Scientist: The target is an archaeal type II toxin-antitoxin system toxin of the RelE/ParE family: MIDKENYVVFVSRELEINFENLKENHDLYKNILKAIETLKKDPTSGIKISKKLWPKEYIKKYKITNLWKYNLFNGWRLVYTIKSDQIKIISIIIEWFNHKSYEKRFKY
The starting nanobody, numbered sequentially along the chain, is: EVQLVESGGGLVQAGGSLRLSCVASGIDISSSYMAWYRQPPGNERDWVATISSFGLEYADSVKGRFTVSRDNAKNTLYLQMNSLEPEDTATYYCWDALFEIWGQGTLVTVSS

Colleague: Every structure and change in binding here is predicted, not measured.

Scientist: The first step is W95F with A97V, in CDR3. Trp95 rests against the target's Ser84, Asp85 and Ile90, while Ala97 grazes Lys83 and Ile90. Stronger or weaker binder?

Colleague: Much weaker, by prediction, with no reliable pose. A smaller ring may leave a gap, or valine may crowd its neighbours.

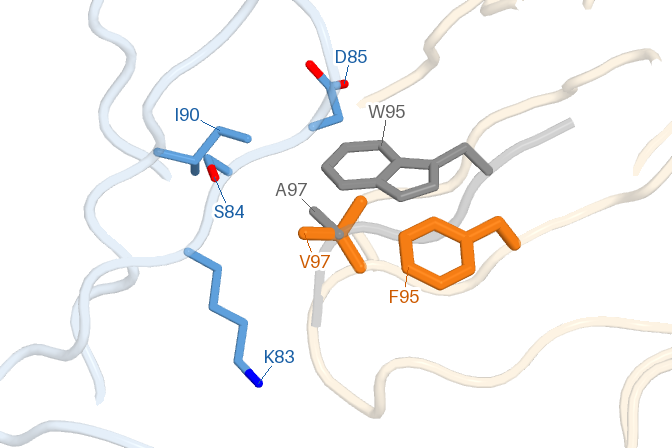
W95F and A97V beside the target's Lys83, Ser84, Asp85 and Ile90, with old side chains gray, new ones orange and target residues blue. The close-ups each come from a single predicted structure, whose polar contacts are dashed; some don't hold up in repeat predictions, and the text doesn't count them.

Scientist: In CDR1, Ser31 touches the target's Arg13 and hydrogen-bonds to its backbone. With S31D, is the complex more or less stable?

Colleague: Far less stable in the model, which finds no convincing placement. Aspartate might seem to suit arginine, but it probably cannot replace a hydroxyl held close to the backbone.

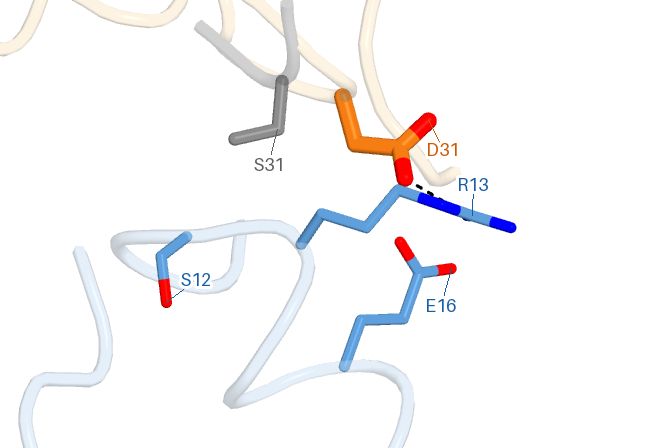
S31D near the target's Ser12, Arg13 and Glu16.

Scientist: S31W changes that same serine, together with E57F in CDR2. Glu57 lies against the target's Tyr7 and hydrogen-bonds to it, close to the like-charged Glu5. Does this improve, impair or maintain binding?

Colleague: It likely impairs it severely, and the pose becomes uncertain. Tryptophan may be too bulky for serine's spot, though either edit could be responsible.

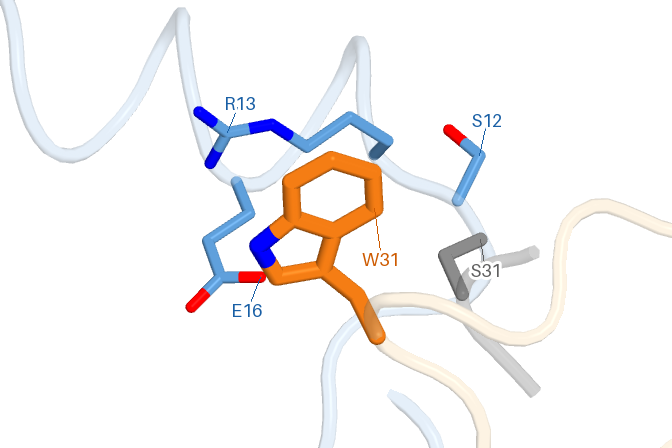
S31W near the target's Ser12, Arg13 and Glu16.

Scientist: Next, F54Y with E57R. Phe54, in CDR2, lies on the target's strand at Val8 and Val9, and Glu57 on Tyr7. Is this an improvement?

Colleague: No, a predicted regression, without a dependable pose. Arginine could in principle complement the target's Glu5, but the pair shows no benefit, and the two effects cannot be separated.

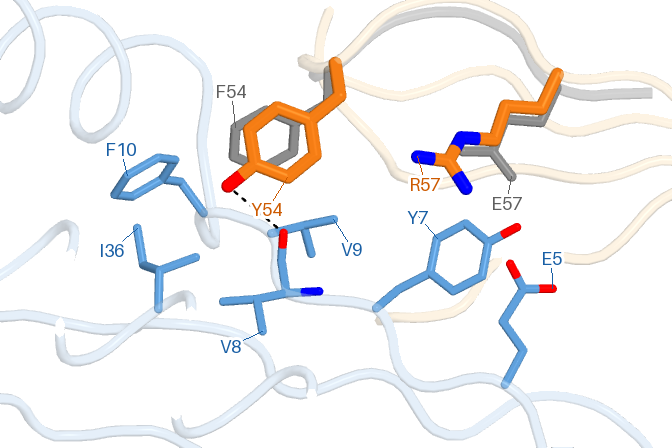
F54Y and E57R by the target's Glu5, Tyr7, Val8 and Val9.

Scientist: Tyr33, in CDR1, covers the target's Tyr7, Val9 and Ile90. Will Y33R, with E57D shortening the Tyr7 partner, let the binder engage more strongly?

Colleague: No, far less strongly, the prediction says, and no clear complex emerges. A charge probably suits that hydrophobic patch poorly, and aspartate may fall short of Tyr7.

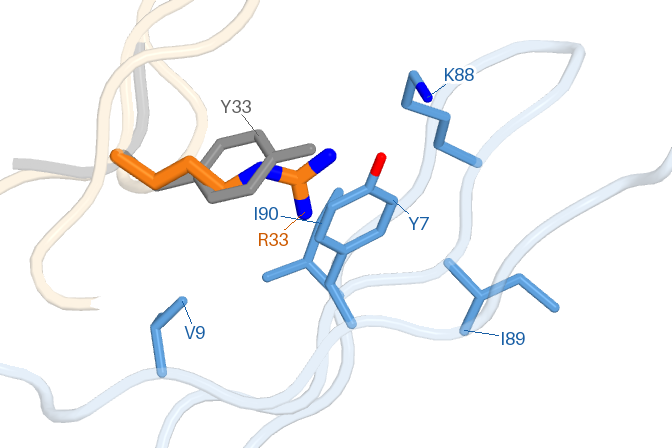
Y33R overlaid on the earlier pose, with the target's Tyr7, Val9 and Ile90.

Scientist: F54V replaces the ring on the target's Val8 and Val9, and F99Q replaces a CDR3 ring touching its Lys63. Would you call the result stronger or weaker?

Colleague: Stronger, as computed, so this becomes the incumbent. Val54 now touches the target's Tyr7, and Gln99 hydrogen-bonds to the backbone of Lys61. A polar side chain may suit that lysine-rich edge, but neither edit earns the credit alone.

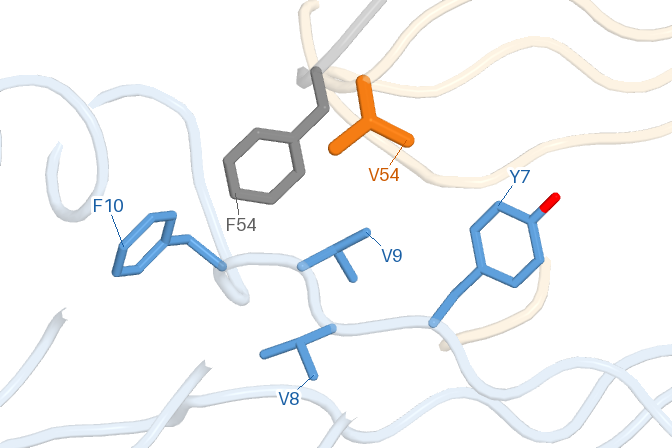
F54V beside the target's Tyr7, Val8, Val9 and Phe10.

Scientist: Val54 contacts only the target's Tyr7. If V54Y goes in, does the complex gain or lose stability?

Colleague: It is predicted to gain, and Tyr54 joins the incumbent. It spreads over the target's Tyr7, Val9 and Lys40 and hydrogen-bonds to the backbone of Val8. Tyrosine apparently supplies both a broad surface and a polar anchor. That makes Arg57 the likelier culprit in the earlier pairing, though position 99 has changed since.

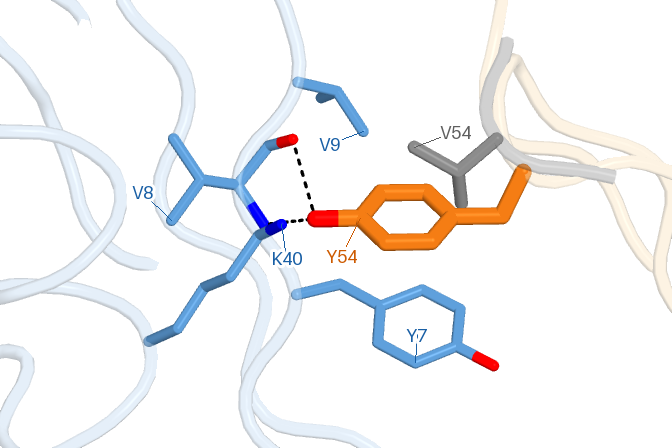
V54Y among the target's Tyr7, Val8, Val9 and Lys40.

Scientist: Y54L puts leucine in place of that ring and its bond to the target's Val8. What is your estimate for binding?

Colleague: Likely much impaired. Leu54 keeps only the target's Val9. Losing coverage and the hydrogen bond presumably hurts, although valine lacked that bond too, so the contacts don't fully explain so large a drop.

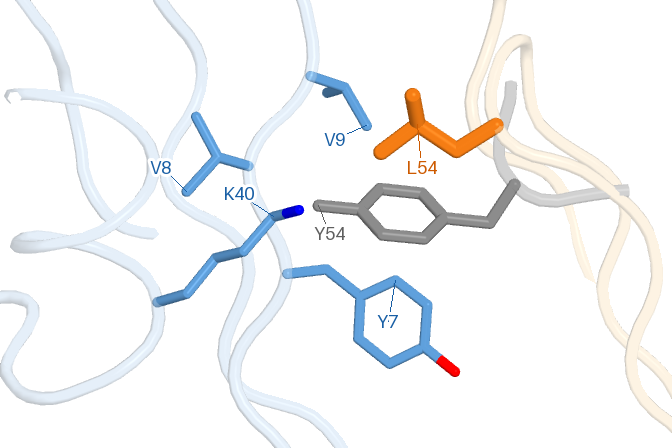
Y54L with the target's Tyr7, Val8, Val9 and Lys40.

Scientist: Now E57R with Q99Y. In the incumbent, Glu57 bonds to the target's Tyr7 and also forms a salt bridge with Lys88, while Gln99 bonds to the Lys61 backbone. Does binding improve?

Colleague: No, the model shows a large regression and cannot settle on a pose. Arginine may turn attraction to Lys88 into repulsion, and tyrosine may forfeit glutamine's bond.

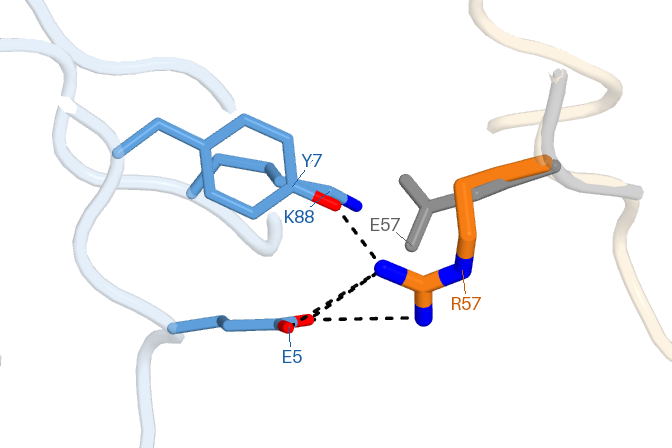
E57R near the target's Glu5, Tyr7 and Lys88.

Scientist: Leu98, in CDR3, nestles among the target's Val11, Tyr62 and Ile92, with its backbone bonded to Lys83. Will L98Q engage the target more strongly?

Colleague: No, far less strongly in the prediction, with no trustworthy pose. Burying a polar amide among those hydrophobic side chains is probably costly.

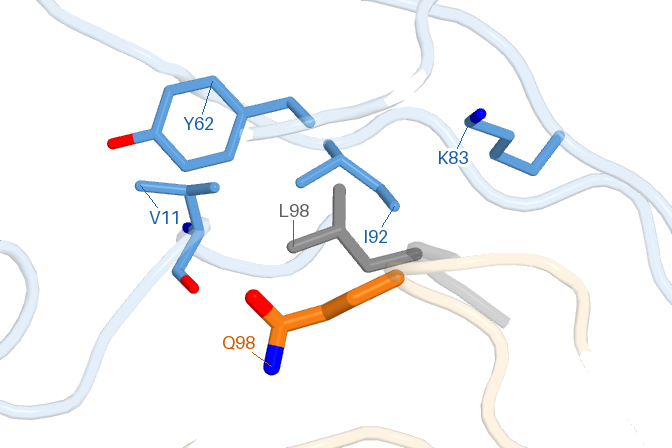
L98Q overlaid on the earlier pose, amid the target's Val11, Tyr62, Lys83 and Ile92.

Scientist: Y33G removes a ring now resting on the target's Tyr7, Lys88 and Ile90, and Q99E charges the side chain bonded to Lys61. Stronger or weaker?

Colleague: Predicted to be much weaker, with the binder's position unresolved. Glycine would leave a hollow, and glutamate cannot donate a hydrogen bond as glutamine does. Either could matter.

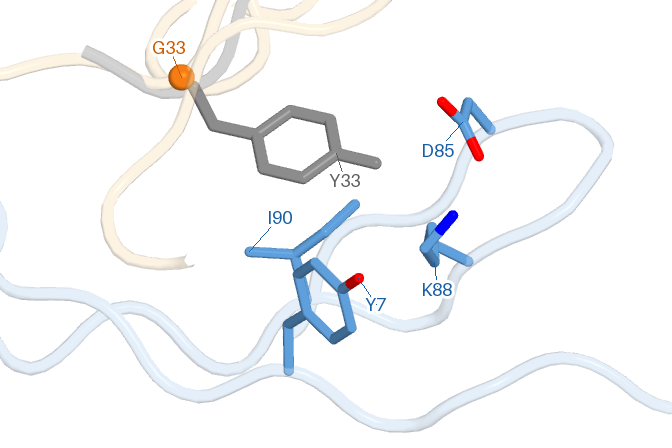
Y33G overlaid on the earlier pose, with the target's Tyr7, Asp85, Lys88 and Ile90.

Scientist: Ser30, in CDR1, only brushes the target's Arg13, as Ser52, in CDR2, does its Tyr7. Would S30F with S52Y make the complex more or less stable?

Colleague: Less stable, as modelled. Tyr52 settles against the target's Tyr7 and Val9, but Phe30 finds no lasting partner, and the binder's Ser31 loses both its contact and its hydrogen bond with Arg13. The added bulk may displace CDR1, costing more than it gains.

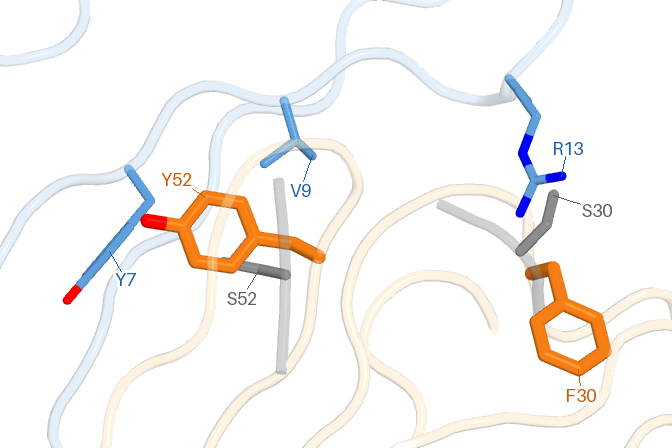
S52Y and S30F near the target's Tyr7, Val9 and Arg13.

Scientist: S30R lengthens that serine near the target's Arg13, and L98I reshapes the leucine among its Val11, Tyr62 and Ile92. Improved, impaired or maintained?

Colleague: Likely improved, and both edits enter the incumbent. Arg30 lies against Arg13 despite their like charges, and Ile98 keeps leucine's partners and backbone bond. Elsewhere, the binder's Tyr33 gains the target's Asp85, Trp47 gains Gln86, and Gln99's backbone bonds to Lys63, while Tyr37 loses Asp85 and Trp95 loses Ser84. The benefit may come from this resettling, and it cannot be assigned to one edit.

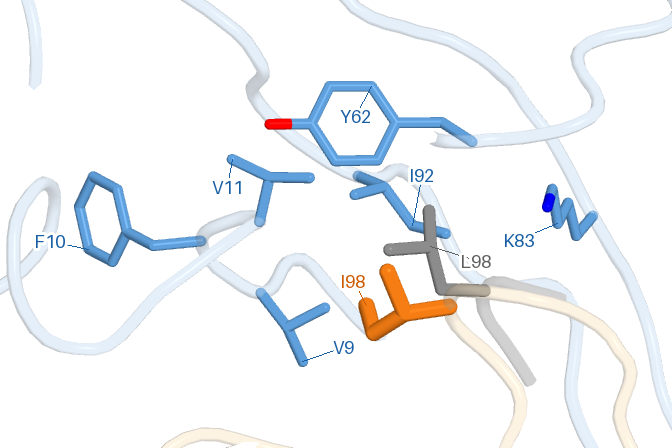
L98I amid the target's Val11, Tyr62, Lys83 and Ile92.

Scientist: Asp28, in CDR1, lies against the target's Arg13. Is D28T an improvement?

Colleague: No, a regression by prediction. Thr28 hardly reaches Arg13, and the binder's Ile98 loses the target's Ile92. Aspartate's negative charge may help where the two arginines meet.

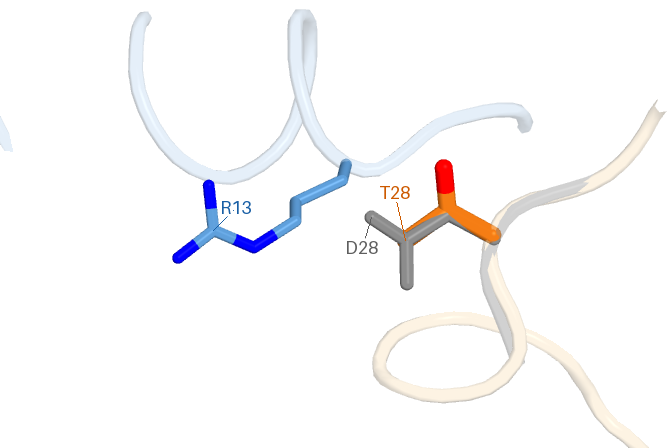
D28T beside the target's Arg13.

Scientist: Take S31H with Y54R. Ser31 bonds to the target's Arg13 backbone, while Tyr54 touches Tyr7, Val8 and Lys40 and bonds to Val8. Will the binder hold more strongly?

Colleague: No, it is expected to hold far less strongly. His31 touches the target's Ser12 and Arg13 without serine's bond, and Arg54 has no stable contact. The binder's Tyr37 regains its bond to Asp85, but Gln99 loses its bond to Lys63 and Asp-binding gains are offset by Glu100 losing a salt bridge with Lys83. Giving up both backbone anchors plausibly shifts the binder.

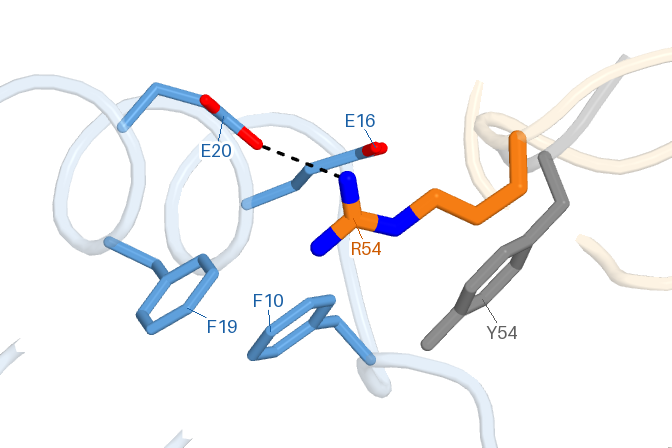
Y54R with the old binder overlaid on the new pose, near the target's Phe10, Glu16, Phe19 and Glu20.

Scientist: E57R now comes with I98M. Glu57 pairs with the target's Tyr7 and Lys88, and Ile98 sits among Val11, Tyr62 and Ile92. A stronger or weaker binder?

Colleague: Far weaker, as computed, and no credible pose appears. Every variant with Arg57 has fallen behind, though always alongside another edit. Flexible methionine may also fill the hydrophobic site less snugly.

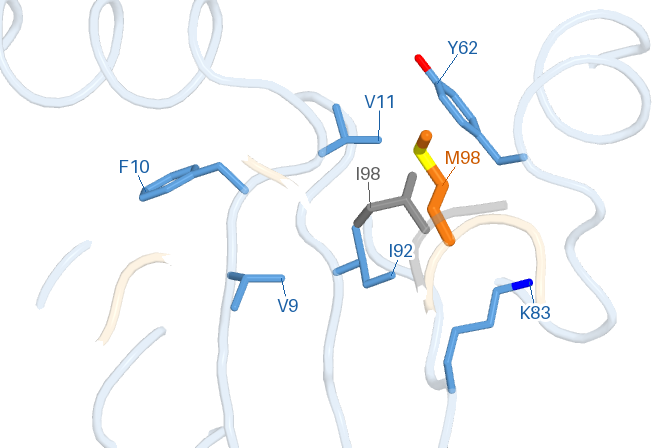
I98M amid the target's Val11, Tyr62, Lys83 and Ile92.

Scientist: E57L gives up glutamate's bonds to the target's Tyr7 and Lys88, near Glu5. E100D shortens a CDR3 residue that touches and salt-bridges Lys83. More or less stable?

Colleague: More stable, by prediction, making this the incumbent. Leu57 just skims the target's Tyr7, Ile87 and Lys88. Asp100 lies against Lys63 and bonds to it through its own backbone, as Gln99 no longer does. Relief from repulsion by Glu5 may contribute, but the edits came together. Evidently the design can do without both salt bridges.

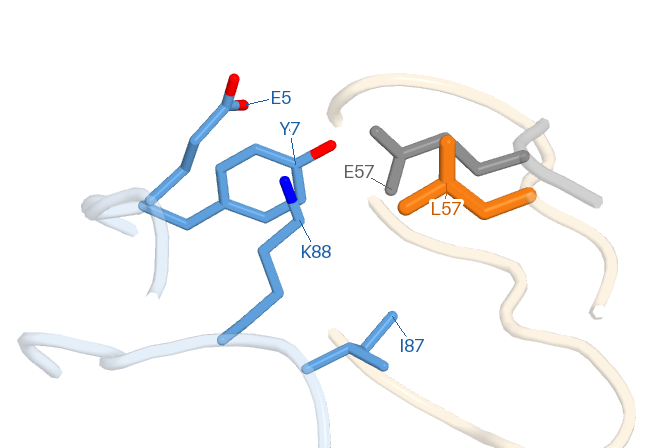
E57L near the target's Glu5, Tyr7, Ile87 and Lys88.

Scientist: Asp28 now only grazes the target's Arg13. Would D28F improve, impair or maintain binding?

Colleague: It likely impairs it greatly. Phe28 makes no lasting contact, the binder's Ser32 loses the target's Val9 and its bond to the Phe10 backbone, and Ile98 loses Ile92. Together with the threonine result, this suggests that aspartate helps position CDR1, beyond its slight direct contact.

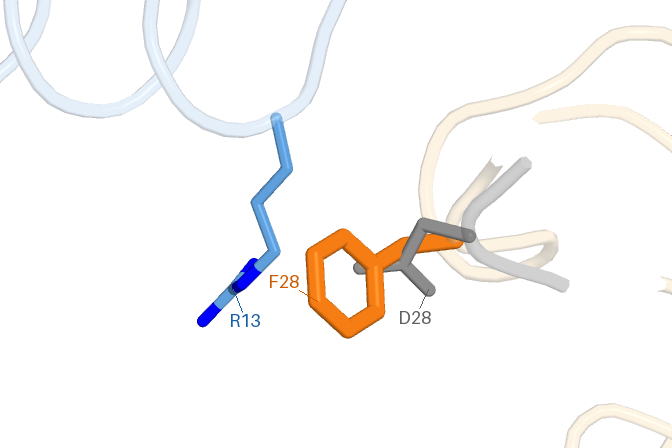
D28F beside the target's Arg13.

Scientist: Which design is best overall?

Colleague: The incumbent carrying S30R, F54Y, E57L, L98I, F99Q and E100D. It is predicted to bind far better than the start, with a confidently modelled interface: EVQLVESGGGLVQAGGSLRLSCVASGIDIRSSYMAWYRQPPGNERDWVATISSYGLLYADSVKGRFTVSRDNAKNTLYLQMNSLEPEDTATYYCWDAIQDIWGQGTLVTVSS

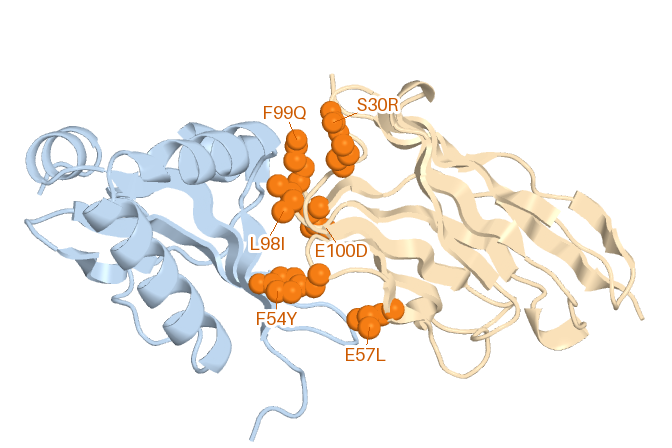
The whole final complex, with the target pale blue, the binder pale orange and side chains that differ from the start as orange spheres.

Scientist: What does this target want from a binder?

Colleague: The predictions favor covering its exposed strands and hydrogen-bonding to its backbone. Tyrosine at binder position 54 does both, from the target's Tyr7 to Val9, and the binder's Ser32 bonds to Phe10. Position 98 favors a branched hydrophobic side chain among the target's Val11, Tyr62 and Ile92, with backbone bonds from positions 97 and 98 to Lys83. The binder's Tyr33 and Trp95 look worth keeping around the target's Asp85, while framework residues Tyr37, Arg45 and Trp47 hold Gln86.

On evidence from paired edits, the predictions also favor Arg30 against the target's Arg13, leucine at 57, and Gln99 and Asp100 beside the target's Lys61 and Lys63. They favor keeping the binder's Asp28 and Ser31, and avoiding a polar side chain at 98, leucine at 54, and probably arginine at 33, 54 or 57.